Engineer: A lone tryptophan, just ahead of a loop rich in aspartate and glycine, marks the site on our target, a DUF1871 domain-containing protein from Bacteroidota.

The target sequence is: MKNIIKGINQILAEWDPLDLGGDISSDEYQSYVPQIMKHIKNEKSLTYCLEQIFINNLETGYDRNNDEHKKKLAAVVEKIIKLQT

The starting antibody Fv is: VH: EVQLQESGPSLVKPSQTLSLTCSVTGDSVTDRVRSWIRKFPGNKLEYMGYINVFGLTKYHPSLKSRISITRDTSKNQYYLQLNSVTTEDTATYYCAREHLQYWGQGTSVTVSS VL: DIVLTQSPATLSVTPGDSVSLSCRASQSVGSRLHWYQQKSHESPRLLIKYASQSLSGIPSRFSGSGSGTDFTLSINSVETEDFGMYFCQQSYSSISTFGGGTKLEIK

Here is the predicted structure of the unmutated complex.
Amino acid sequence: MKNIIKGINQILAEWDPLDLGGDISSDEYQSYVPQIMKHIKNEKSLTYCLEQIFINNLETGYDRNNDEHKKKLAAVVEKIIKLQT
Amino acid sequence: EVQLQESGPSLVKPSQTLSLTCSVTGDSVTDRVRSWIRKFPGNKLEYMGYINVFGLTKYHPSLKSRISITRDTSKNQYYLQLNSVTTEDTATYYCAREHLQYWGQGTSVTVSS
Amino acid sequence: DIVLTQSPATLSVTPGDSVSLSCRASQSVGSRLHWYQQKSHESPRLLIKYASQSLSGIPSRFSGSGSGTDFTLSINSVETEDFGMYFCQQSYSSISTFGGGTKLEIK
């Protein structure tokens, strides 16, 4: 469980859609990890959860109707799902 | 290796639009935040604005009415457009990436009649 | 706008001296304060990120300290290649700002 939590935080900090950089990005994304953990067993609900975070909470400019944005998010979702195996 | 290179005119007349191009090699222009910075005579630096991974732009409040930052992913380039220039826009213009660790070499622009 | 005030404006030193450059922010920026060197006809070079974090390829004589509103760049035993302009930059706000710079020159 703690290894999956650390893995999610690392994935978000590496992706870093706010471009915060370094250790700062890890701190900013860590607060969302508990919410993400609730959805890690269902790819569709995890995708929706991350979309809501990036649209509403972080206001990144992510557009769920943009195919290139969806590809970037799908890569992040895949990495998170793989933490369970 | 990530590299950035500015290009555009070195002389622009007052009231015209300044248009600059940043050509990116070594990564994709959409992978990180892309910025424009300028250095005035007298060594004053100004962060002009950025375009983020998703295309969201943010601009310096003093420039907001006349600045535009755009990009073209197929050419791996991003652009600065500054409308209605005056002699006070004379500066060296830099493009830069992510925490300003990668800078272009800069291009000198003079606004003069 | 977050205003960064650098002091002194000019610092004249002999190679081998140790110096400190000050940057003060008009409001707290936490640790999101970065230091750059710019020599004549060159692009700025990042020296210190996040107040005190070193970077690969930057001489160890450069170090940073501070948090909140008061920040310091220290140069232990200035070398001849260190002369030039030094800028601080905050990344706390979405549109960052730079200090007015400190010119480090030979005495």

Analyst: Every structure and outcome here is a computed prediction, with no assay behind it. H: and L: mark the antibody's heavy and light chains, and unprefixed residues are the target's. Numbering runs sequentially along each chain. Each mutant is built on the reference, the best design so far.

Engineer: What happens to binding when the antibody carries H:T30D + H:V33E?

Analyst: Predicted binding deteriorates. Both substitutions add negative charge to CDR-H1, which may suit an acidic site poorly. Neither the start nor the mutant has a reliable pose, so contacts cannot confirm that.

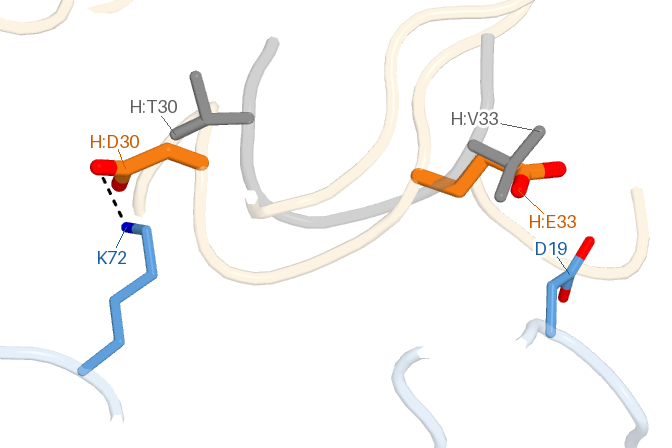
H:T30D + H:V33E near target D19 and K72, with old side chains gray, new ones orange and target residues blue. The close-ups each come from a single predicted structure, whose polar contacts are dashed; the description keeps to bonds found in a majority of the models.

Engineer: Is H:D31S + L:S31V expected to keep, gain or lose binding?

Analyst: It is expected to lose binding. CDR-H1 gives up a charge, and CDR-L1 trades a hydroxyl for a branched hydrocarbon. The placement remains uncertain, leaving the cause open.

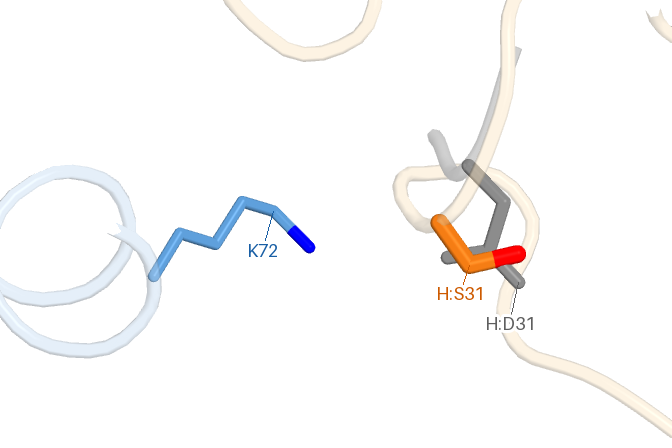
H:D31S with target K72.

Engineer: Say what H:F54Y + L:Y50W does to the interaction.

Analyst: It loosens the modelled interaction. The CDR-H2 ring gains a hydroxyl and the CDR-L2 ring grows, but there is no dependable pose to show which matters.

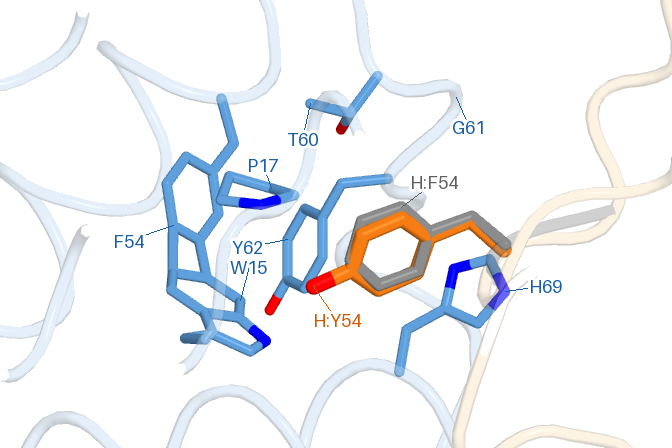
H:F54Y with the target's W15, P17, T60, G61, Y62 and H69.

Engineer: Is H:F54I + H:E98R harmful or helpful to the complex?

Analyst: Harmful, by prediction. CDR-H2 loses an aromatic ring and a CDR-H3 charge reverses. Again no trustworthy contacts explain it, and the start remains the reference.

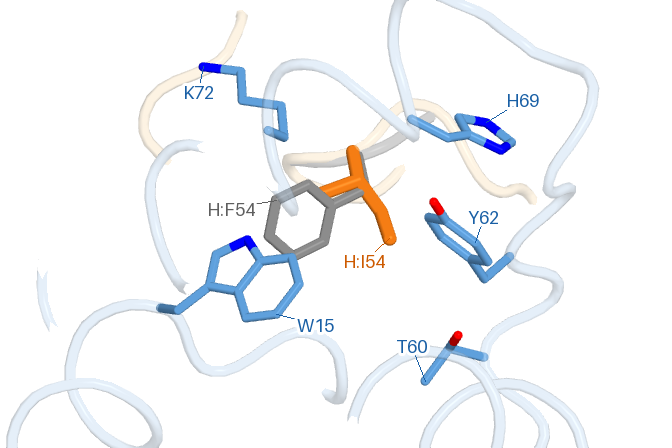
H:F54I with target W15, T60, Y62, H69 and K72, the old binder laid onto the new pose.

Engineer: How does H:V53I + L:Y50H fare against the reference?

Analyst: It fares far better in the prediction and becomes the reference. A credible pose appears, with H:I53 in CDR-H2 resting against W15 and P17, and L:H50 in CDR-L2 against G21. Isoleucine's extra carbon may help it reach those nonpolar rings, though the two substitutions cannot be credited separately.

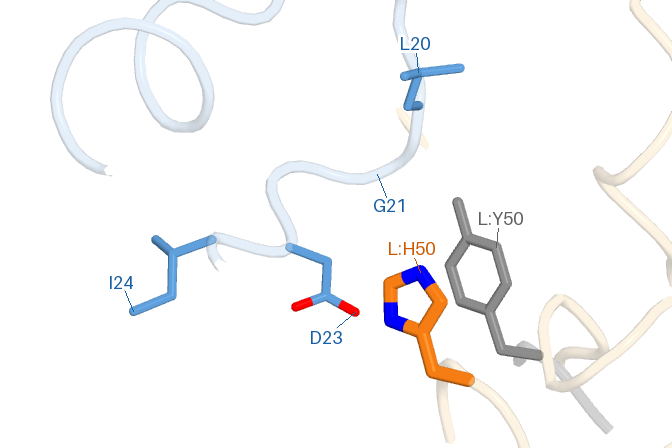
L:Y50H with target L20, G21, D23 and I24.

Engineer: Is L:Q53K + L:S94L bad news for binding?

Analyst: No, predicted binding rises, and both carry forward. In CDR-L3, L:L94 leans on D19, where serine had no lasting contact. In CDR-L2, L:Q53 only grazed D23, and lysine finds no steady partner. The pose shifts so that H:Y50 and H:N52 hydrogen-bond to D19, while H:H99 loses its bond to D19, H:I53 leaves P17 and L:H50 leaves G21. The new grip on D19 plausibly outweighs those losses.

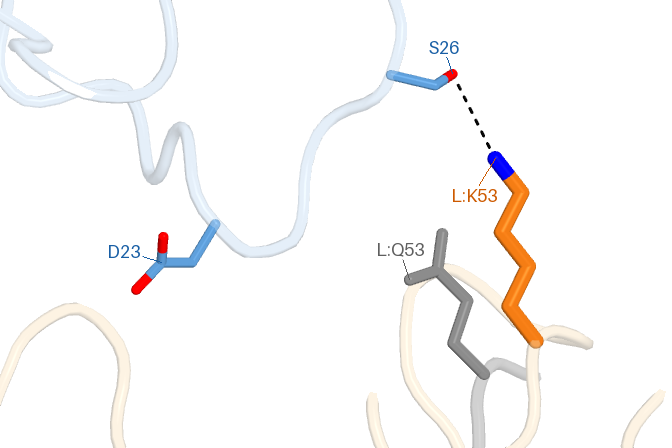
L:Q53K with target D23 and S26.

Engineer: What happens to binding with H:F54H + L:R32I?

Analyst: It is predicted to deteriorate sharply, and the pose becomes unreliable. In the reference, H:F54 nestles among W15, P17, T60, G61, Y62 and H69, its backbone hydrogen-bonding to H69, while L:R32 in CDR-L1 forms a salt bridge with E28. Histidine is probably too small and polar for that pocket, and isoleucine cannot make the bridge.

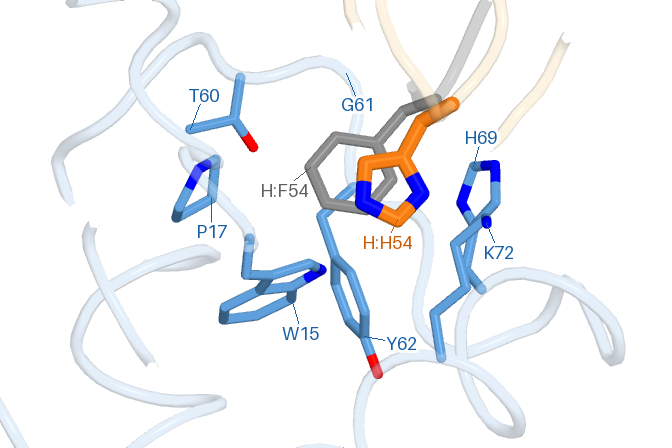
H:F54H laid onto the earlier pose, with target W15, P17, T60, G61, Y62 and H69.

Engineer: Should H:H99W + H:Q101R keep, gain or lose binding?

Analyst: The prediction is a loss. In CDR-H3, H:H99 touches G21 and I24 and hydrogen-bonds to the G21 backbone. Tryptophan lies against L20 and G21 without that bond, and neither H:Q101 nor H:R101 has a steady contact. The pose shifts, bonding H:R32 to the W15 backbone and returning H:I53 to P17, but breaking the bonds from H:Y50 and H:N52 to D19. The larger ring may force that trade.

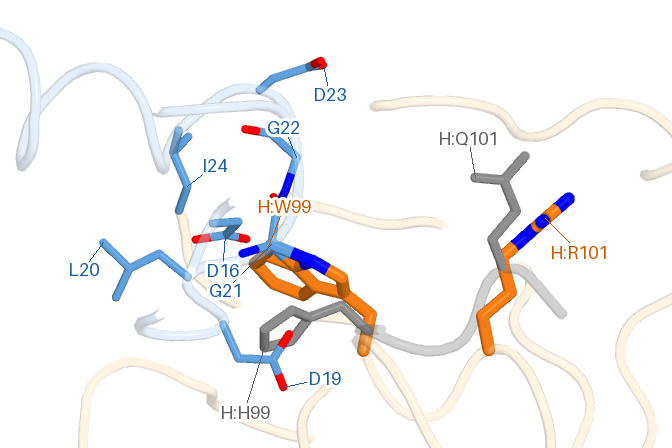
H:H99W + H:Q101R with target D16, D19, L20, G21 and I24.

Engineer: What does H:F54Q + L:K53Q do to the interaction?

Analyst: It greatly loosens the computed interaction, leaving no settled pose. L:K53 has no steady contact to lose, so suspicion falls on H:F54Q, which puts a flexible, polar amide where a flat ring meets W15, P17 and Y62. The pair does not prove it.

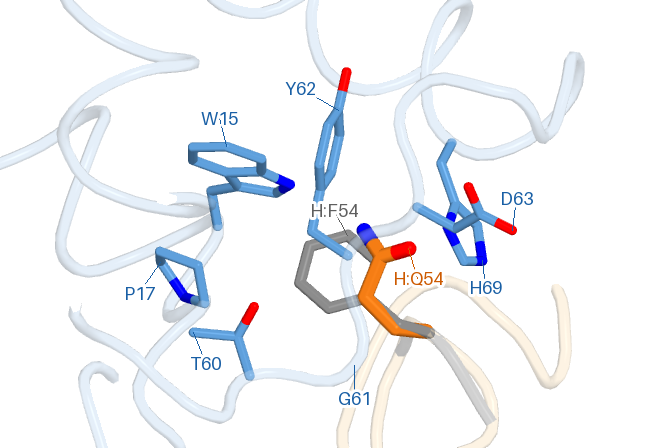
H:F54Q laid onto the earlier pose, with target W15, P17, Y62 and H69.

Engineer: Is H:L56W + L:R32K harmful or helpful?

Analyst: Very harmful, as modelled, with no convincing placement. H:L56 in CDR-H2 sits against T60, where tryptophan may be too bulky. Lysine keeps the charge of L:R32 but is shorter, and may reach E28 less well.

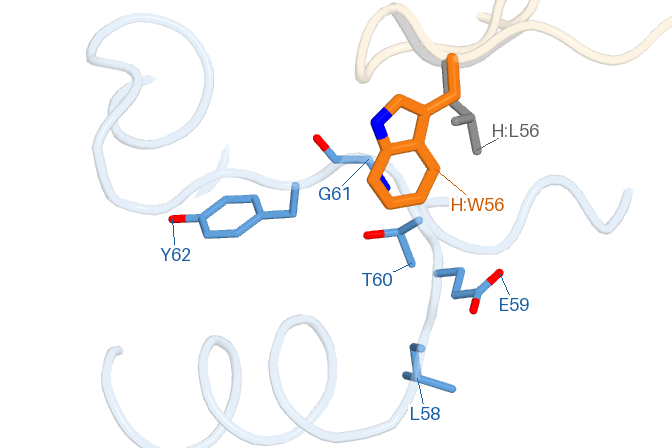
H:L56W laid onto the earlier pose, with target E59, T60 and G61.

Engineer: How does H:I53F + H:H99V compare with the reference?

Analyst: It is predicted to fare far worse, and its pose is uncertain. Phenylalanine may crowd the spot where H:I53 meets W15, and valine's side chain cannot replace the hydrogen bond from H:H99 to the G21 backbone. Either could be responsible.

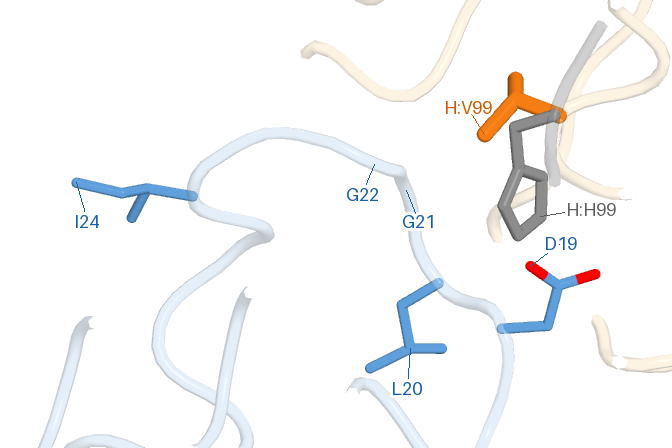
H:H99V with target D19, L20, G21, G22 and I24.

Engineer: Is H:R32K + L:H50Y bad news?

Analyst: No, computed binding rises, and this mutant is the new reference. In CDR-H1, lysine keeps arginine's salt bridge and hydrogen bond with E14, while giving up its packing there and its bridge to D23. L:H50 only brushed I24 and S25, whereas the restored tyrosine hydrogen-bonds to E28 and the G21 backbone. Its longer reach seems to suit this pose, though lysine may contribute too. A substitution that arrives in a winning pair can still be worth reversing.

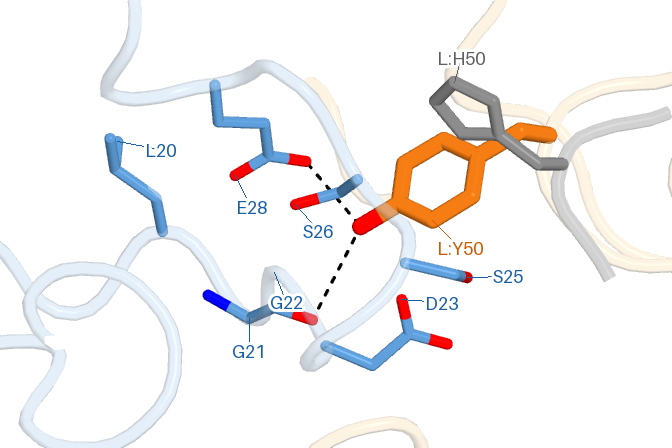
L:H50Y with target G21, D23, S25 and E28.

Engineer: What happens when the antibody carries H:T30V + L:S94P, that is, L:L94P on the reference?

Analyst: Expected binding deteriorates steeply, and no reliable pose remains. H:T30 hydrogen-bonds to K72 through both backbone and side chain, and valine has a similar shape but no hydroxyl. Proline removes the leucine lying against D19 and may also bend CDR-L3.

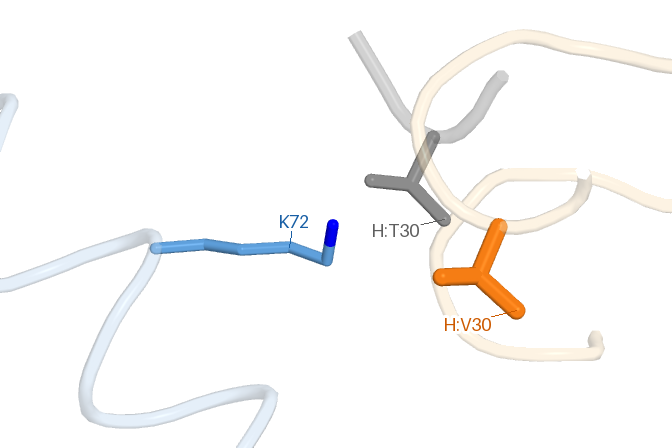
H:T30V with target K72.

Engineer: Is H:Y50F + H:I53L likely to keep, gain or lose binding?

Analyst: It is predicted to lose binding. H:Y50 in CDR-H2 presses on D19 and hydrogen-bonds to it, while phenylalanine merely skims L18. H:L53 keeps W15 and adds P17 and K72. The shifted pose makes other new contacts, but H:N52 lets go of D19 and H:E98 loses its bond to the G21 backbone. The extra packing apparently fails to repay those polar losses.

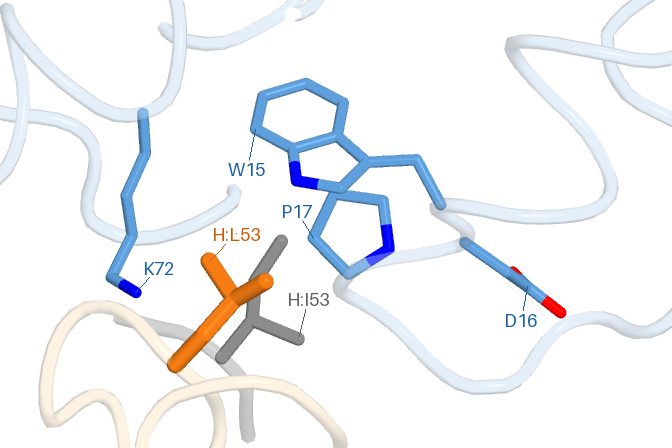
H:I53L with target W15, D16, P17 and K72.

Engineer: Say what H:Y50R + H:F54Q does to the interaction.

Analyst: It loosens the predicted interaction severely, and the placement becomes doubtful. Arginine could in principle pair with D19, but nothing shows it replacing tyrosine's hydrogen bond and packing. With the ring also gone from the pocket beside W15, both anchors are probably disturbed.

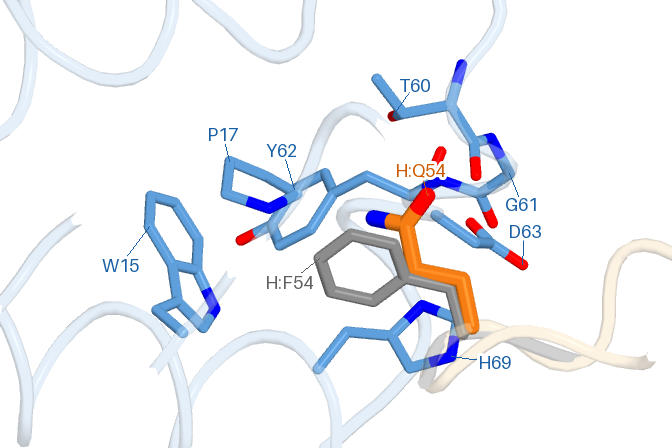
H:F54Q laid onto the earlier pose, with target W15, P17, T60, G61, Y62 and H69.

Engineer: Does H:L56Q + H:H99R harm or help the complex?

Analyst: It harms the modelled complex greatly. H:H99 lies along G21, G22 and D23, hydrogen-bonding to their backbone. Arginine instead forms salt bridges with D16 and D19, while H:Y50 and H:N52 lose their bonds to D19. H:Q56 touches G61 where leucine touched T60. Attractive as new salt bridges look, these may displace a better-fitting network.

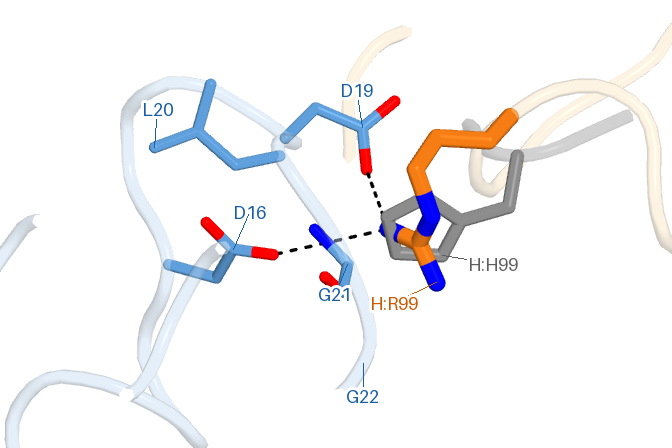
H:H99R with target D16, D19, L20, G21 and G22, the old binder laid onto the new pose.

Engineer: How does H:K32S + H:F54D fare?

Analyst: Far worse by prediction, without a dependable pose. Serine cannot keep lysine's salt bridge to E14. Aspartate would put a charge in the largely nonpolar pocket that H:F54 fills, where shedding its water is presumably costly.

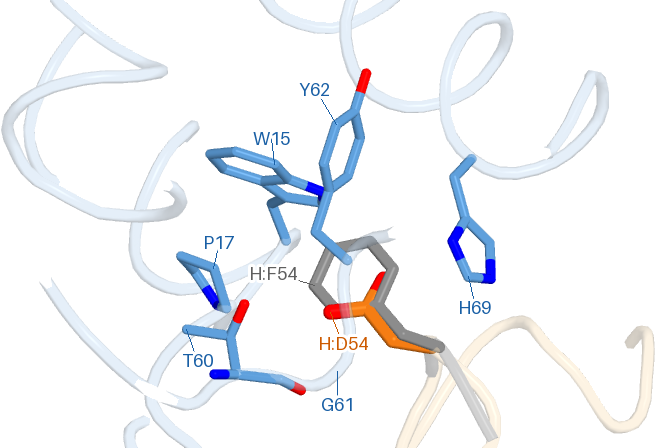
H:F54D laid onto the earlier pose, with target W15, P17, Y62 and H69.

Engineer: Is H:V33Q + H:E98T bad news for binding?

Analyst: Yes, predicted binding suffers badly. H:V33 in CDR-H1 hardly reaches D19, and H:E98 in CDR-H3 sits against D16, despite their like charges, and bonds to the G21 backbone. Both new side chains hydrogen-bond to D19, but the pose shifts and H:Y50 and H:N52 lose their bonds to it. Relieving the repulsion seems not to offset that rearrangement.

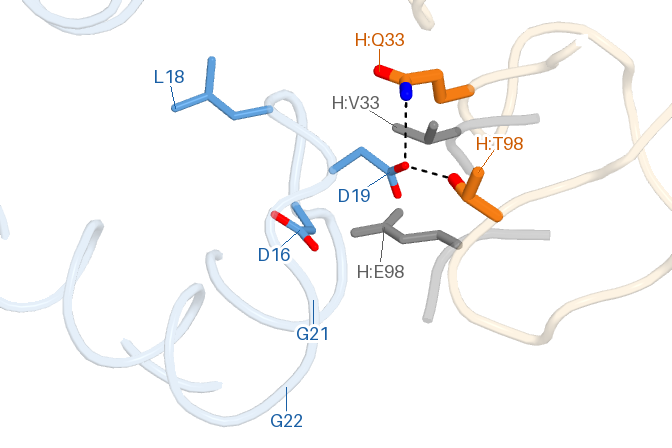
H:V33Q + H:E98T with target D16, L18, D19, G21 and G22.

Engineer: Which design comes out best overall?

Analyst: The one carrying H:R32K + H:V53I + L:Q53K + L:S94L, with L:Y50 back as it began. It is predicted to bind far better than the start, with a confidently modelled interface.

Its sequence is: VH: EVQLQESGPSLVKPSQTLSLTCSVTGDSVTDKVRSWIRKFPGNKLEYMGYINIFGLTKYHPSLKSRISITRDTSKNQYYLQLNSVTTEDTATYYCAREHLQYWGQGTSVTVSS VL: DIVLTQSPATLSVTPGDSVSLSCRASQSVGSRLHWYQQKSHESPRLLIKYASKSLSGIPSRFSGSGSGTDFTLSINSVETEDFGMYFCQQSYSLISTFGGGTKLEIK

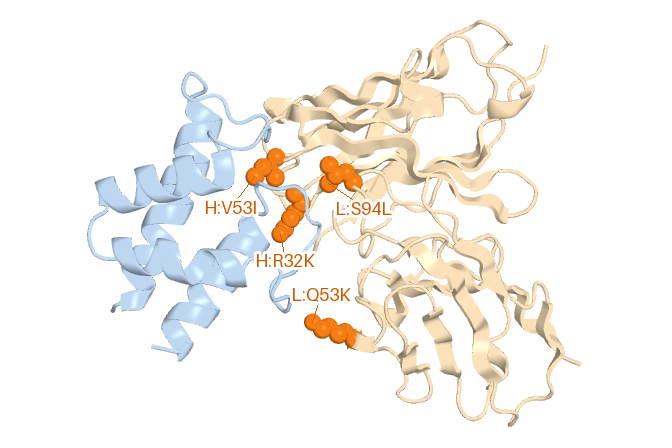
The whole final complex, target pale blue and binder pale orange, with side chains that differ from the start as orange spheres.

Engineer: What does this target want from a binder?

Analyst: The predictions favor nonpolar CDR-H2 side chains around the tryptophan: H:F54 in the pocket lined by W15, P17 and Y62, H:I53 on W15, and H:L56 on nearby T60. At D19 they favor neutral hydrogen-bond donors, H:Y50 and H:N52, with L:L94 alongside. The backbone from G21 to D23, left accessible by its glycines, takes polar partners in H:H99, H:E98 and L:Y50, and that tyrosine also reaches E28. Around the edge, complementary charges pair H:K32 with E14, framework L:K49 with D23, and H:D31 with K72, which H:T30 also holds.

They disfavor mutants that replace H:F54 or H:H99, or put large rings in place of H:I53 or H:L56, although each such substitution comes with a partner and its own share is inferred. They also disfavor gaining contacts at the cost of the D19 arrangement: every mutant modelled with a pose that trades away the H:Y50 and H:N52 bonds fares worse, even when it offers D19 a salt bridge.